The starting design was a helical minibinder of 66 residues, set against a CoA-binding domain-containing protein from Brettanomyces.

Target sequence: MSAIKQFFSDKTHYFVVGASTQPEKYGNKVLKWYIDHELPVTPVNPNAETKIYGLPVLESLAEALKRHFDKDHPKISVSFVTPPKVSLREIQMVADISALTEIQSLWFQPGSCDDDVINFCECFGFSKEKGNLIDGECILVEGEEGLMK

Starting binder sequence: MSIVREFRREVKRLVRKVKRNPNKENIDELEELLEELIKKVAEDDDIDDYMDNVVEAMRELKEVLQ

Backbone model:
């Protein structure tokens, strides 16, 4: 199964780290893509307003993962639309609360990771080879194919 | 900025070149530009400035390599 199809497995909740209220920003376009395809998504941005497209915005991915953890929670897949240093900081915050195991898949939109991000993720079992880390692909280009059964 | 405009111009040129003649040399050239663009996005923290160029290049490559 391709990494992109694994990202969109059944009963998955999605997060967009770097979501934006401004339609010209790619964080807005990526968030809107999820909404347009009726996928359950939560925007994450430490500096954004309280809602985007009527969705409550969370300050960090770590904060999002603290809120609603129980035994029947959905799988979690995360899209990053952030500079690599911001992507790394967000993932480190999740690692600091020992919650990286709650994440099924990480998708870094083009330019959202670098070697430091990849190396850190690999320490925690996320890699292209395992199919749970995606870089070099854009959800606006490849996402619909990933939704096809 | 002139660098962003230069990349935009080059993306347009190479996309048209691949559309007209999708041979290996032209596809490789567009792929190389795409790699350079992604590196620029990561290095310059200017994800929005370059993303239209990145998406356009990726779409053409997907279409040609299908």
């Amino acid at each position: 199964m391709s990494a992109i199809k694994q990202f969109f497995s059944d009963k998955t909740h999605y997060f967009v780290v770097g979501a934006s209220t401004q339609p010209e920003k790619y964080g807005n376009k990526v968030l809107k893509w999820y909404i347009d395809h009726e996928l359950p998504v939560t925007p994450v941005n430490p500096n954004a307003e309280t809602k985007i497209y009527g969705l409550p915005v969370l300050e960090s991915l770590a904060e999002a993962l603290k809120r609603h953890f129980d035994k029947d929670h959905p799988k979690i897949s995360v899209s990053f639309v952030t500079p690599p240093k911001v992507s790394l900081r967000e993932i480190q915050m999740v690692a600091d609360i020992s919650a990286l195991t709650e994440i099924q898949s990480l998708w870094f939109q083009p330019g959202s990771c670098d070697d430091d991000v990849i190396n850190f993720c690999e320490c925690f079992g996320f890699s292209k080879e395992k199919g749970n880390l995606i870089d070099g692909e854009c959800i606006l280009v490849e996402g619909e194919e990933g939704l096809m059964k | 900025m002139s660098i962003v405009r230069e990349f935009r111009r080059e993306v347009k040129r190479l996309v048209r070149k691949v559309k007209r003649n999708p041979n290996k040399e032209n596809i490789d050239e567009l792929e190389e530009l795409l790699e350079e663009l992604i590196k620029k996005v990561a290095e310059d923290d200017d994800i929005d400035d370059y993303m239209d160029n990145v998406v356009e290049a990726m779409r053409e490559l997907k279409e040609v390599l299908q």

Its second and third helices faced the target. Binder residues Ile38, Met51, Val54 and Met58 gathered around the target's Pro110, while Val41 and Ala42 rested on the adjoining Gly111. At one end of the third helix, Asp48 and Asp52 formed salt bridges with the target's Lys25 and Lys29, respectively. At the other, Arg59 and Lys62 lay against the target's Val141, with Lys62 also pairing with its Glu142 and Glu145. All structures and changes in binding described here were computed, and none was checked by experiment.

The first variant, V41I, was predicted to strengthen binding. Like the valine before it, the binder's Ile41 lay against the target's Gly111. Glycine has no side chain and leaves its backbone accessible, so the extra carbon of isoleucine may have covered that surface more fully. This variant became the baseline, the best design so far, on which further swaps were made.

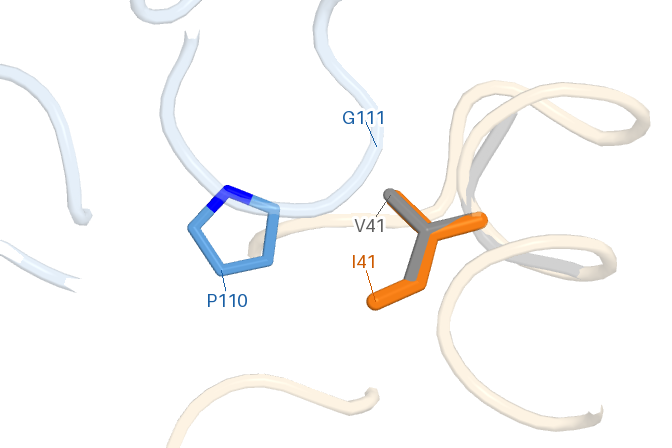
The V41I swap beside target Pro110 and Gly111, with the old side chain in gray, the new one in orange and target residues in blue. Dashes in these pictures mark polar contacts in a single prediction; only those that persist from model to model count as bonds in the text.

With D52P/V55E, predicted affinity increased. Binder position 52 gave up its salt bridge to the target's Lys29 and instead set a proline ring against the target's Tyr26. Val55 had only grazed the target's Cys138 and Val141, whereas the longer, polar Glu55 formed a hydrogen bond with Tyr26. The binder's Ile47 also settled against target Val81 and Thr82. Engaging the tyrosine through both its ring and its polar character plausibly outweighed the lost charge pair, although the share of each swap was unknown. Both were kept.

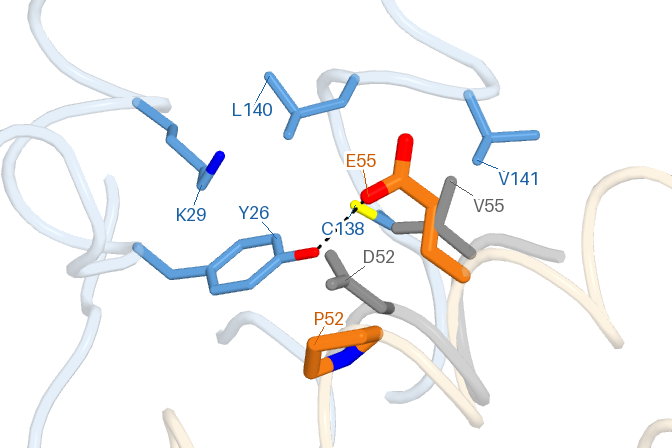
The D52P and V55E swaps with target Tyr26, Lys29, Cys138, Leu140 and Val141.

M1S/D45G/M58Q was predicted to strengthen binding. Met58 had leaned on the target's Pro110, while Gln58 formed hydrogen bonds to the backbone of target Gly136 and Cys138 and touched Val141. A glutamine amide can both donate and accept hydrogen bonds, which suits an exposed loop backbone. The binder's Met51 also gained contact with target Cys138, and Glu55 with Leu140, though Lys62 lost its bond to the Val141 backbone. Position 1 stayed clear of the target, and Gly45 retained little of the aspartate's contact with target Pro83. Gln58 seemed the likeliest contributor but was not tested alone, and all three swaps entered the baseline.

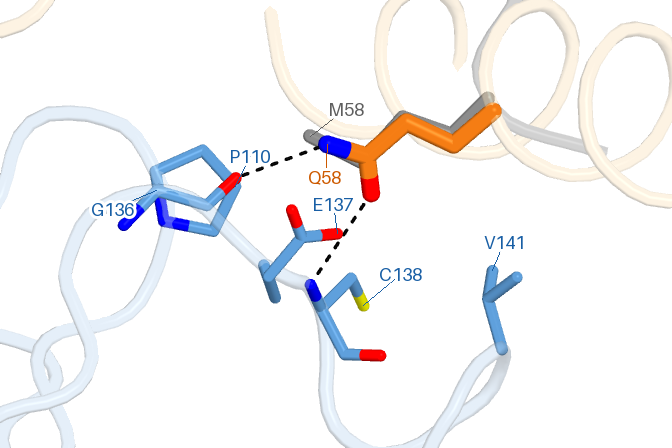
The M58Q swap with target Pro110, Gly136, Glu137, Cys138 and Val141.

For I38Q/M51Y, predicted affinity decreased sharply. Gln38 still met the target's Pro110, but put a polar group where a hydrophobic one had been. Tyr51 kept the methionine's contacts with target Tyr26 and Pro110, and added Gln109 and a hydrogen bond to the Pro110 backbone. It no longer reached Cys138, however, and the binder's Glu55 came away from target Leu140. A rigid ring may have fitted this space less well than flexible methionine, or the proline may have needed a nonpolar neighbor at position 38. Neither swap was retained.

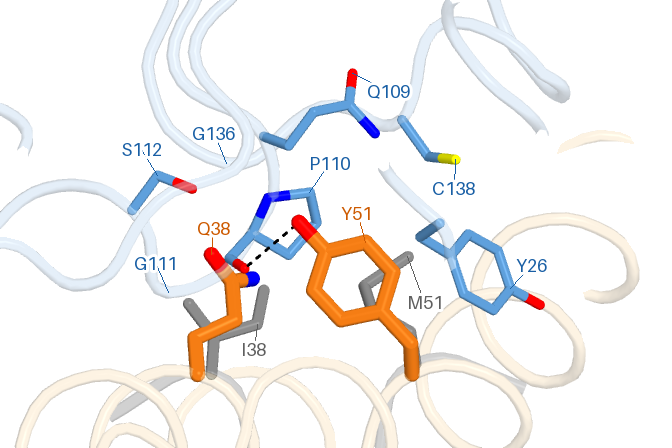
The I38Q and M51Y swaps with target Tyr26, Gln109, Pro110, Gly111 and Cys138.

The variant E36A/D44T/L65R was predicted to bind more strongly. None of these binder positions made lasting contact with the target before or after. Lys62 regained its hydrogen bond to the backbone of target Val141 and lay against Glu145, while losing its salt bridge to Glu142. Removing acids and adding an arginine made the binder less negative, which might have suited the acidic patch there, but the contacts offered no direct explanation. The swaps were carried into the baseline together.

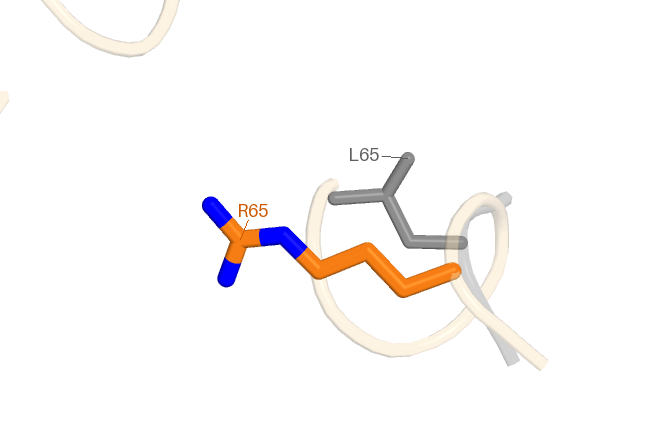
The L65R swap, with no target residue close enough to be drawn.

A42L/E55N/R59A was predicted to weaken binding severely. Leu42 added the target's Pro84 to the existing Gly111 contact. The shorter Asn55 preserved the hydrogen bond to target Tyr26 but touched Val141 in place of Leu140. Ala59 lost the bond that arginine had made to the Leu140 backbone, along with most of its contact with Val141. The binder's Met51 also left target Cys138, and Lys62 sat less closely against Glu145. Shortening neighboring side chains probably loosened the third helix against the target, though no single swap could be blamed. The baseline stood.

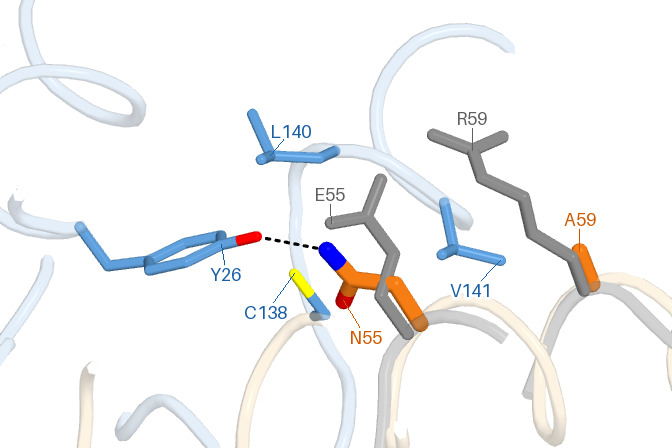
The E55N and R59A swaps with target Tyr26, Cys138, Leu140 and Val141.

Predicted affinity decreased with A42K/E55S. Lys42 stayed on the target's Gly111 and added a hydrogen bond to the Cys113 backbone, but Ser55 lost both the bond to target Tyr26 and the contact with Leu140. The binder's Gln58 and Arg59 lost their backbone bonds to target Cys138 and Leu140, and Ile41 lost a contact it had acquired with Pro110, although Lys62 paired again with Glu142. As in the preceding variant, a shorter residue at position 55 accompanied a looser interface, suggesting that the reach of glutamate mattered. The pair was discarded.

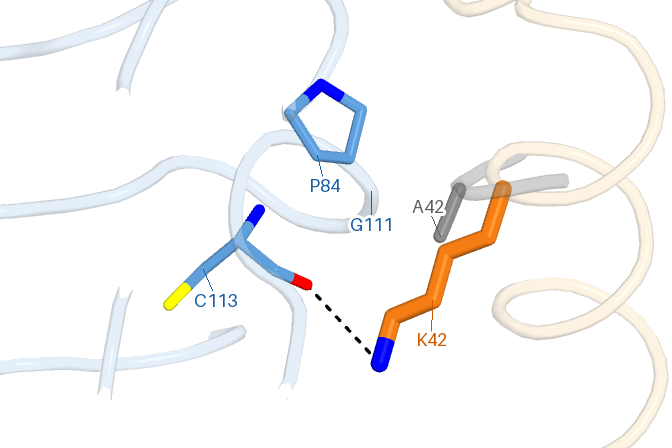
The A42K swap with target Pro84, Gly111 and Cys113.

E6A/N23S/K40T left predicted affinity essentially unchanged. All three binder positions lay away from the target with either side chain, consistent with the lack of effect. The swaps were not adopted.

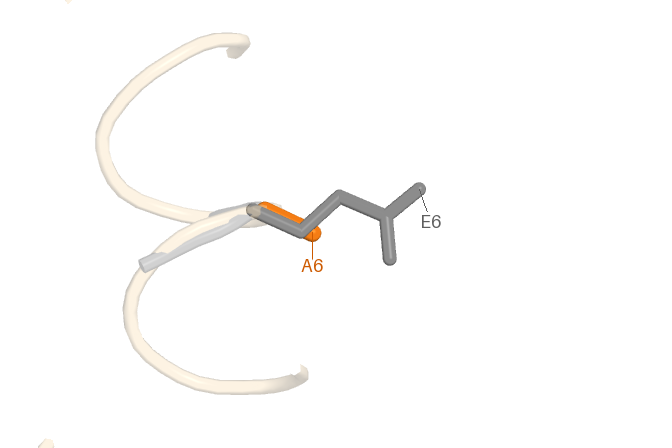
The E6A swap, with no target residue near enough to appear.

R8E/K24P/R59L made little difference to predicted binding. Binder positions 8 and 24 were outside the interface. Leu59 could not reproduce arginine's hydrogen bond to the backbone of target Leu140, but it still covered Val141, a natural partner for a hydrophobic side chain. The baseline was kept.

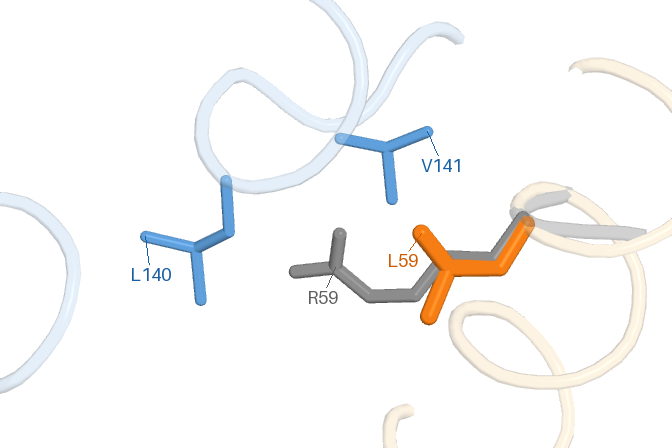
The R59L swap with target Leu140 and Val141.

I41Y/Q58Y/Q66R brought a large decrease in predicted affinity. Tyr41 lost the isoleucine's hold on target Pro110 and Gly111, perhaps because the ring could not fit there. Tyr58 spread across target Pro110, Gly136, Glu137, Cys138 and Val141, keeping the backbone bond to Gly136 but losing that to Cys138. Arg66 lost the glutamine's faint contact with target Glu145, while Lys62 paired with Glu142. The broader footprint at position 58 did not rescue the combination, which was set aside.

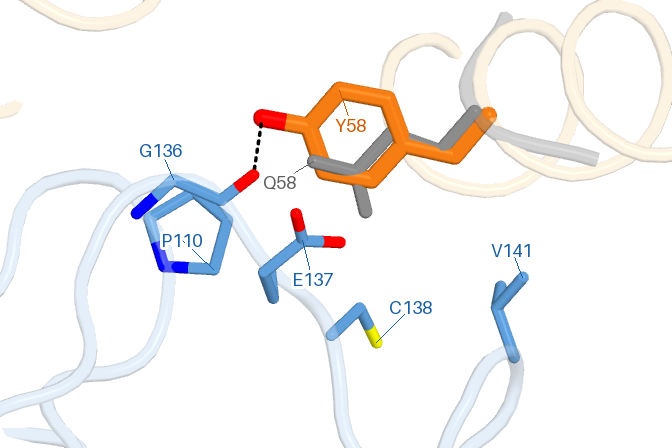
The Q58Y swap with target Pro110, Gly136, Glu137, Cys138 and Val141.

With I27V/K40T/R59L, predicted binding stayed about level. Binder positions 27 and 40 did not engage the target, and Leu59 again kept the contact with target Val141 without the bond to Leu140. The binder's Lys62 shifted its nonpolar contact from target Glu145 to Val141. None of these swaps was carried forward.

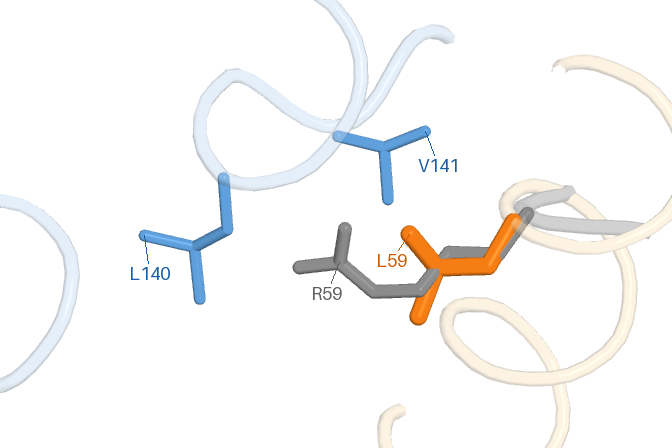
The R59L swap in this variant, beside target Leu140 and Val141.

The single swap V54I was predicted to weaken binding. Both side chains lay against the target's Pro110, so the added carbon found no new partner. The binder's Lys62 meanwhile regained its salt bridge to target Glu142 and eased away from Glu145. The space beside the proline may already have been filled by valine, leaving the larger residue to nudge the helix. Val54 was retained.

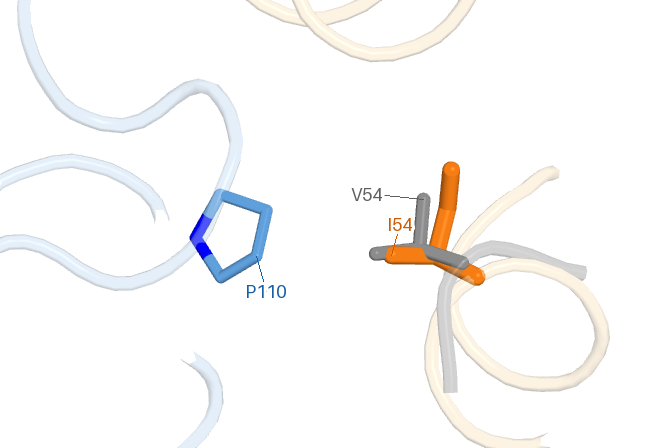
The V54I swap against target Pro110.

R59L on its own had no appreciable effect on predicted affinity. Leucine stayed against the target's Val141, which the binder's Lys62 now also touched, and the bond to the Leu140 backbone disappeared. That bond therefore seemed dispensable provided Val141 remained covered. Arg59 stayed in the baseline.

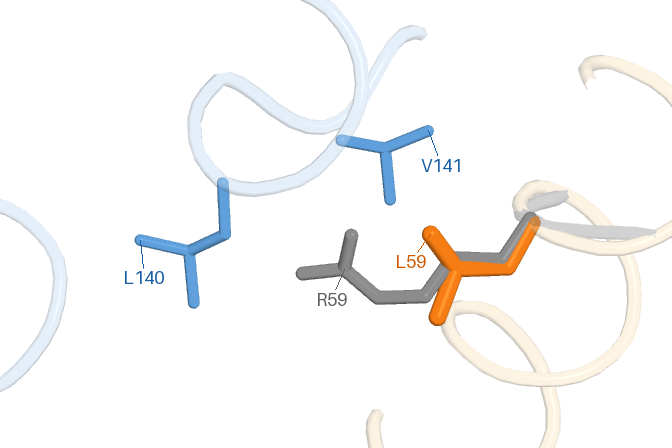
The isolated R59L swap with target Leu140 and Val141.

Predicted affinity decreased when K62I was introduced. The lysine had formed a salt bridge with the target's Glu145 and a hydrogen bond to the Val141 backbone, whereas isoleucine merely rested against Glu142. New contacts from the binder's Glu55 to target Tyr26 and Val141 did not compensate. This acidic edge appeared to favor a long, positively charged partner, and the lysine was kept.

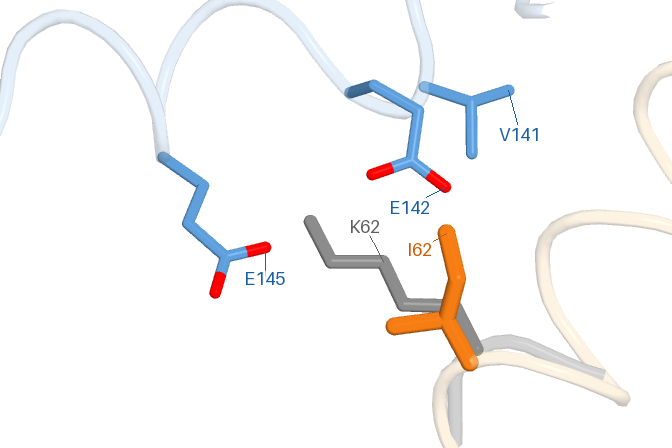
The K62I swap with target Val141, Glu142 and Glu145.

A42E was predicted to leave binding much as it was. Glutamate touched the target's Gly111 just as alanine had, and the binder's Lys62 traded close contact with target Glu145 for a salt bridge to Glu142. Position 42 apparently had room for a longer side chain, which pointed further toward position 55 as a source of the earlier losses. The swap was not adopted.

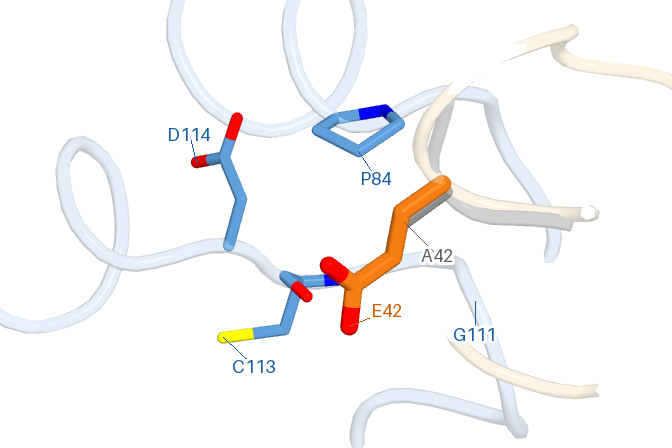
The A42E swap with target Pro84, Gly111, Cys113 and Asp114.

For L37V, predicted affinity held roughly steady. Neither side chain at this binder position engaged the target. Ile41 slipped off target Pro110 and Lys62 again shifted toward Glu142, but these adjustments had no evident net cost. The baseline did not change.

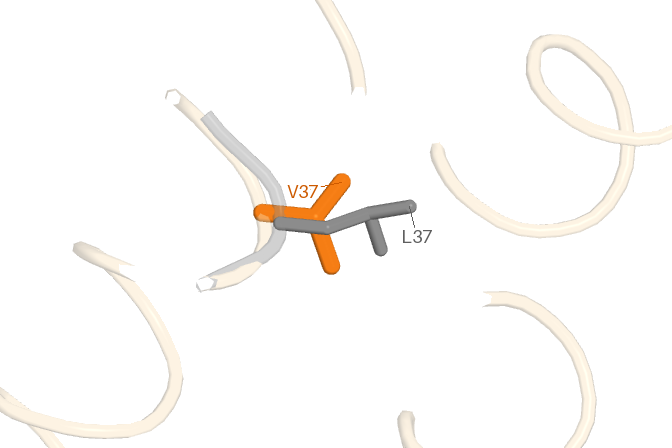
The L37V swap, with no target residue within drawing range.

I38F was predicted to weaken binding. Phenylalanine kept the isoleucine's contact with target Pro110 and extended to Gly136, while the binder's Glu55 moved against target Tyr26. These added contacts did not explain the decrease, though a flat, bulky ring may have fitted beside the proline less well than a branched aliphatic chain. Ile38 was retained.

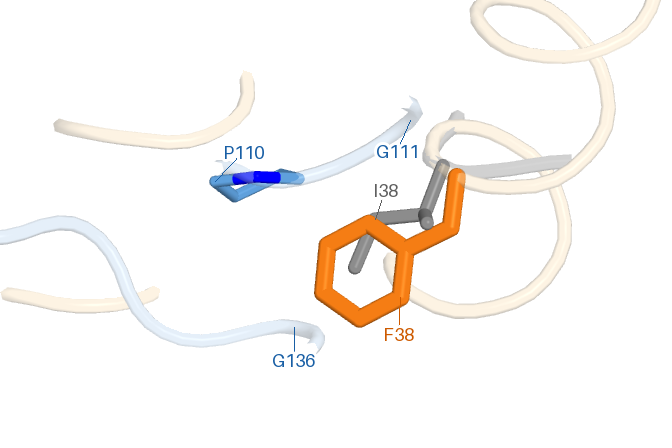
The I38F swap with target Pro110, Gly111 and Gly136.

The best design overall was thus the fifth variant, which differed from the start by M1S/E36A/V41I/D44T/D45G/D52P/V55E/M58Q/L65R. It was predicted to bind far more strongly than the starting design, and its interface was modelled with confidence.

Final binder sequence: SSIVREFRREVKRLVRKVKRNPNKENIDELEELLEALIKKIAETGDIDDYMPNVEEAQRELKEVRQ

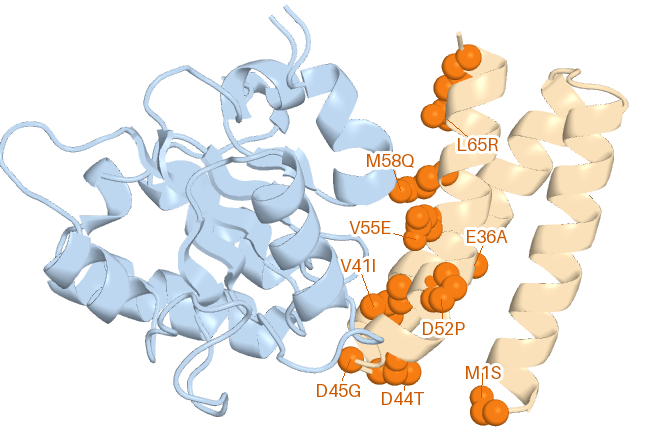
The final complex, with the target in pale blue, the binder in pale orange and side chains that differ from the start as orange spheres.

Taken together, the predictions favored a closely fitted, non-aromatic hydrophobic cluster over the target's Pro110 and Gly111, formed by binder Ile38, Ile41, Met51 and Val54. Around it, the favored designs met target Tyr26 with Pro52 and a long, hydrogen-bonding Glu55, and the backbone of target Gly136 and Cys138 with the amide of Gln58. Ile47 covered target Val81 and Thr82, and Asp48 met Lys25 and the Tyr26 backbone, though neither position was varied. Position 59 appeared to need enough side chain to cover target Val141, with arginine and leucine serving about equally, while position 62 favored lysine facing Glu145. Position 42 tolerated alanine or glutamate.

The predictions argued against extra bulk at positions 38 and 54 and against losing the charge at 62. Less directly, because those swaps came in combinations, they disfavored tyrosine at 41, 51 or 58, glutamine at 38, shorter residues at 55 and alanine at 59. Across these variants, side chains that matched the size and polarity of their patch of the target were predicted to serve better than those that simply touched more of it.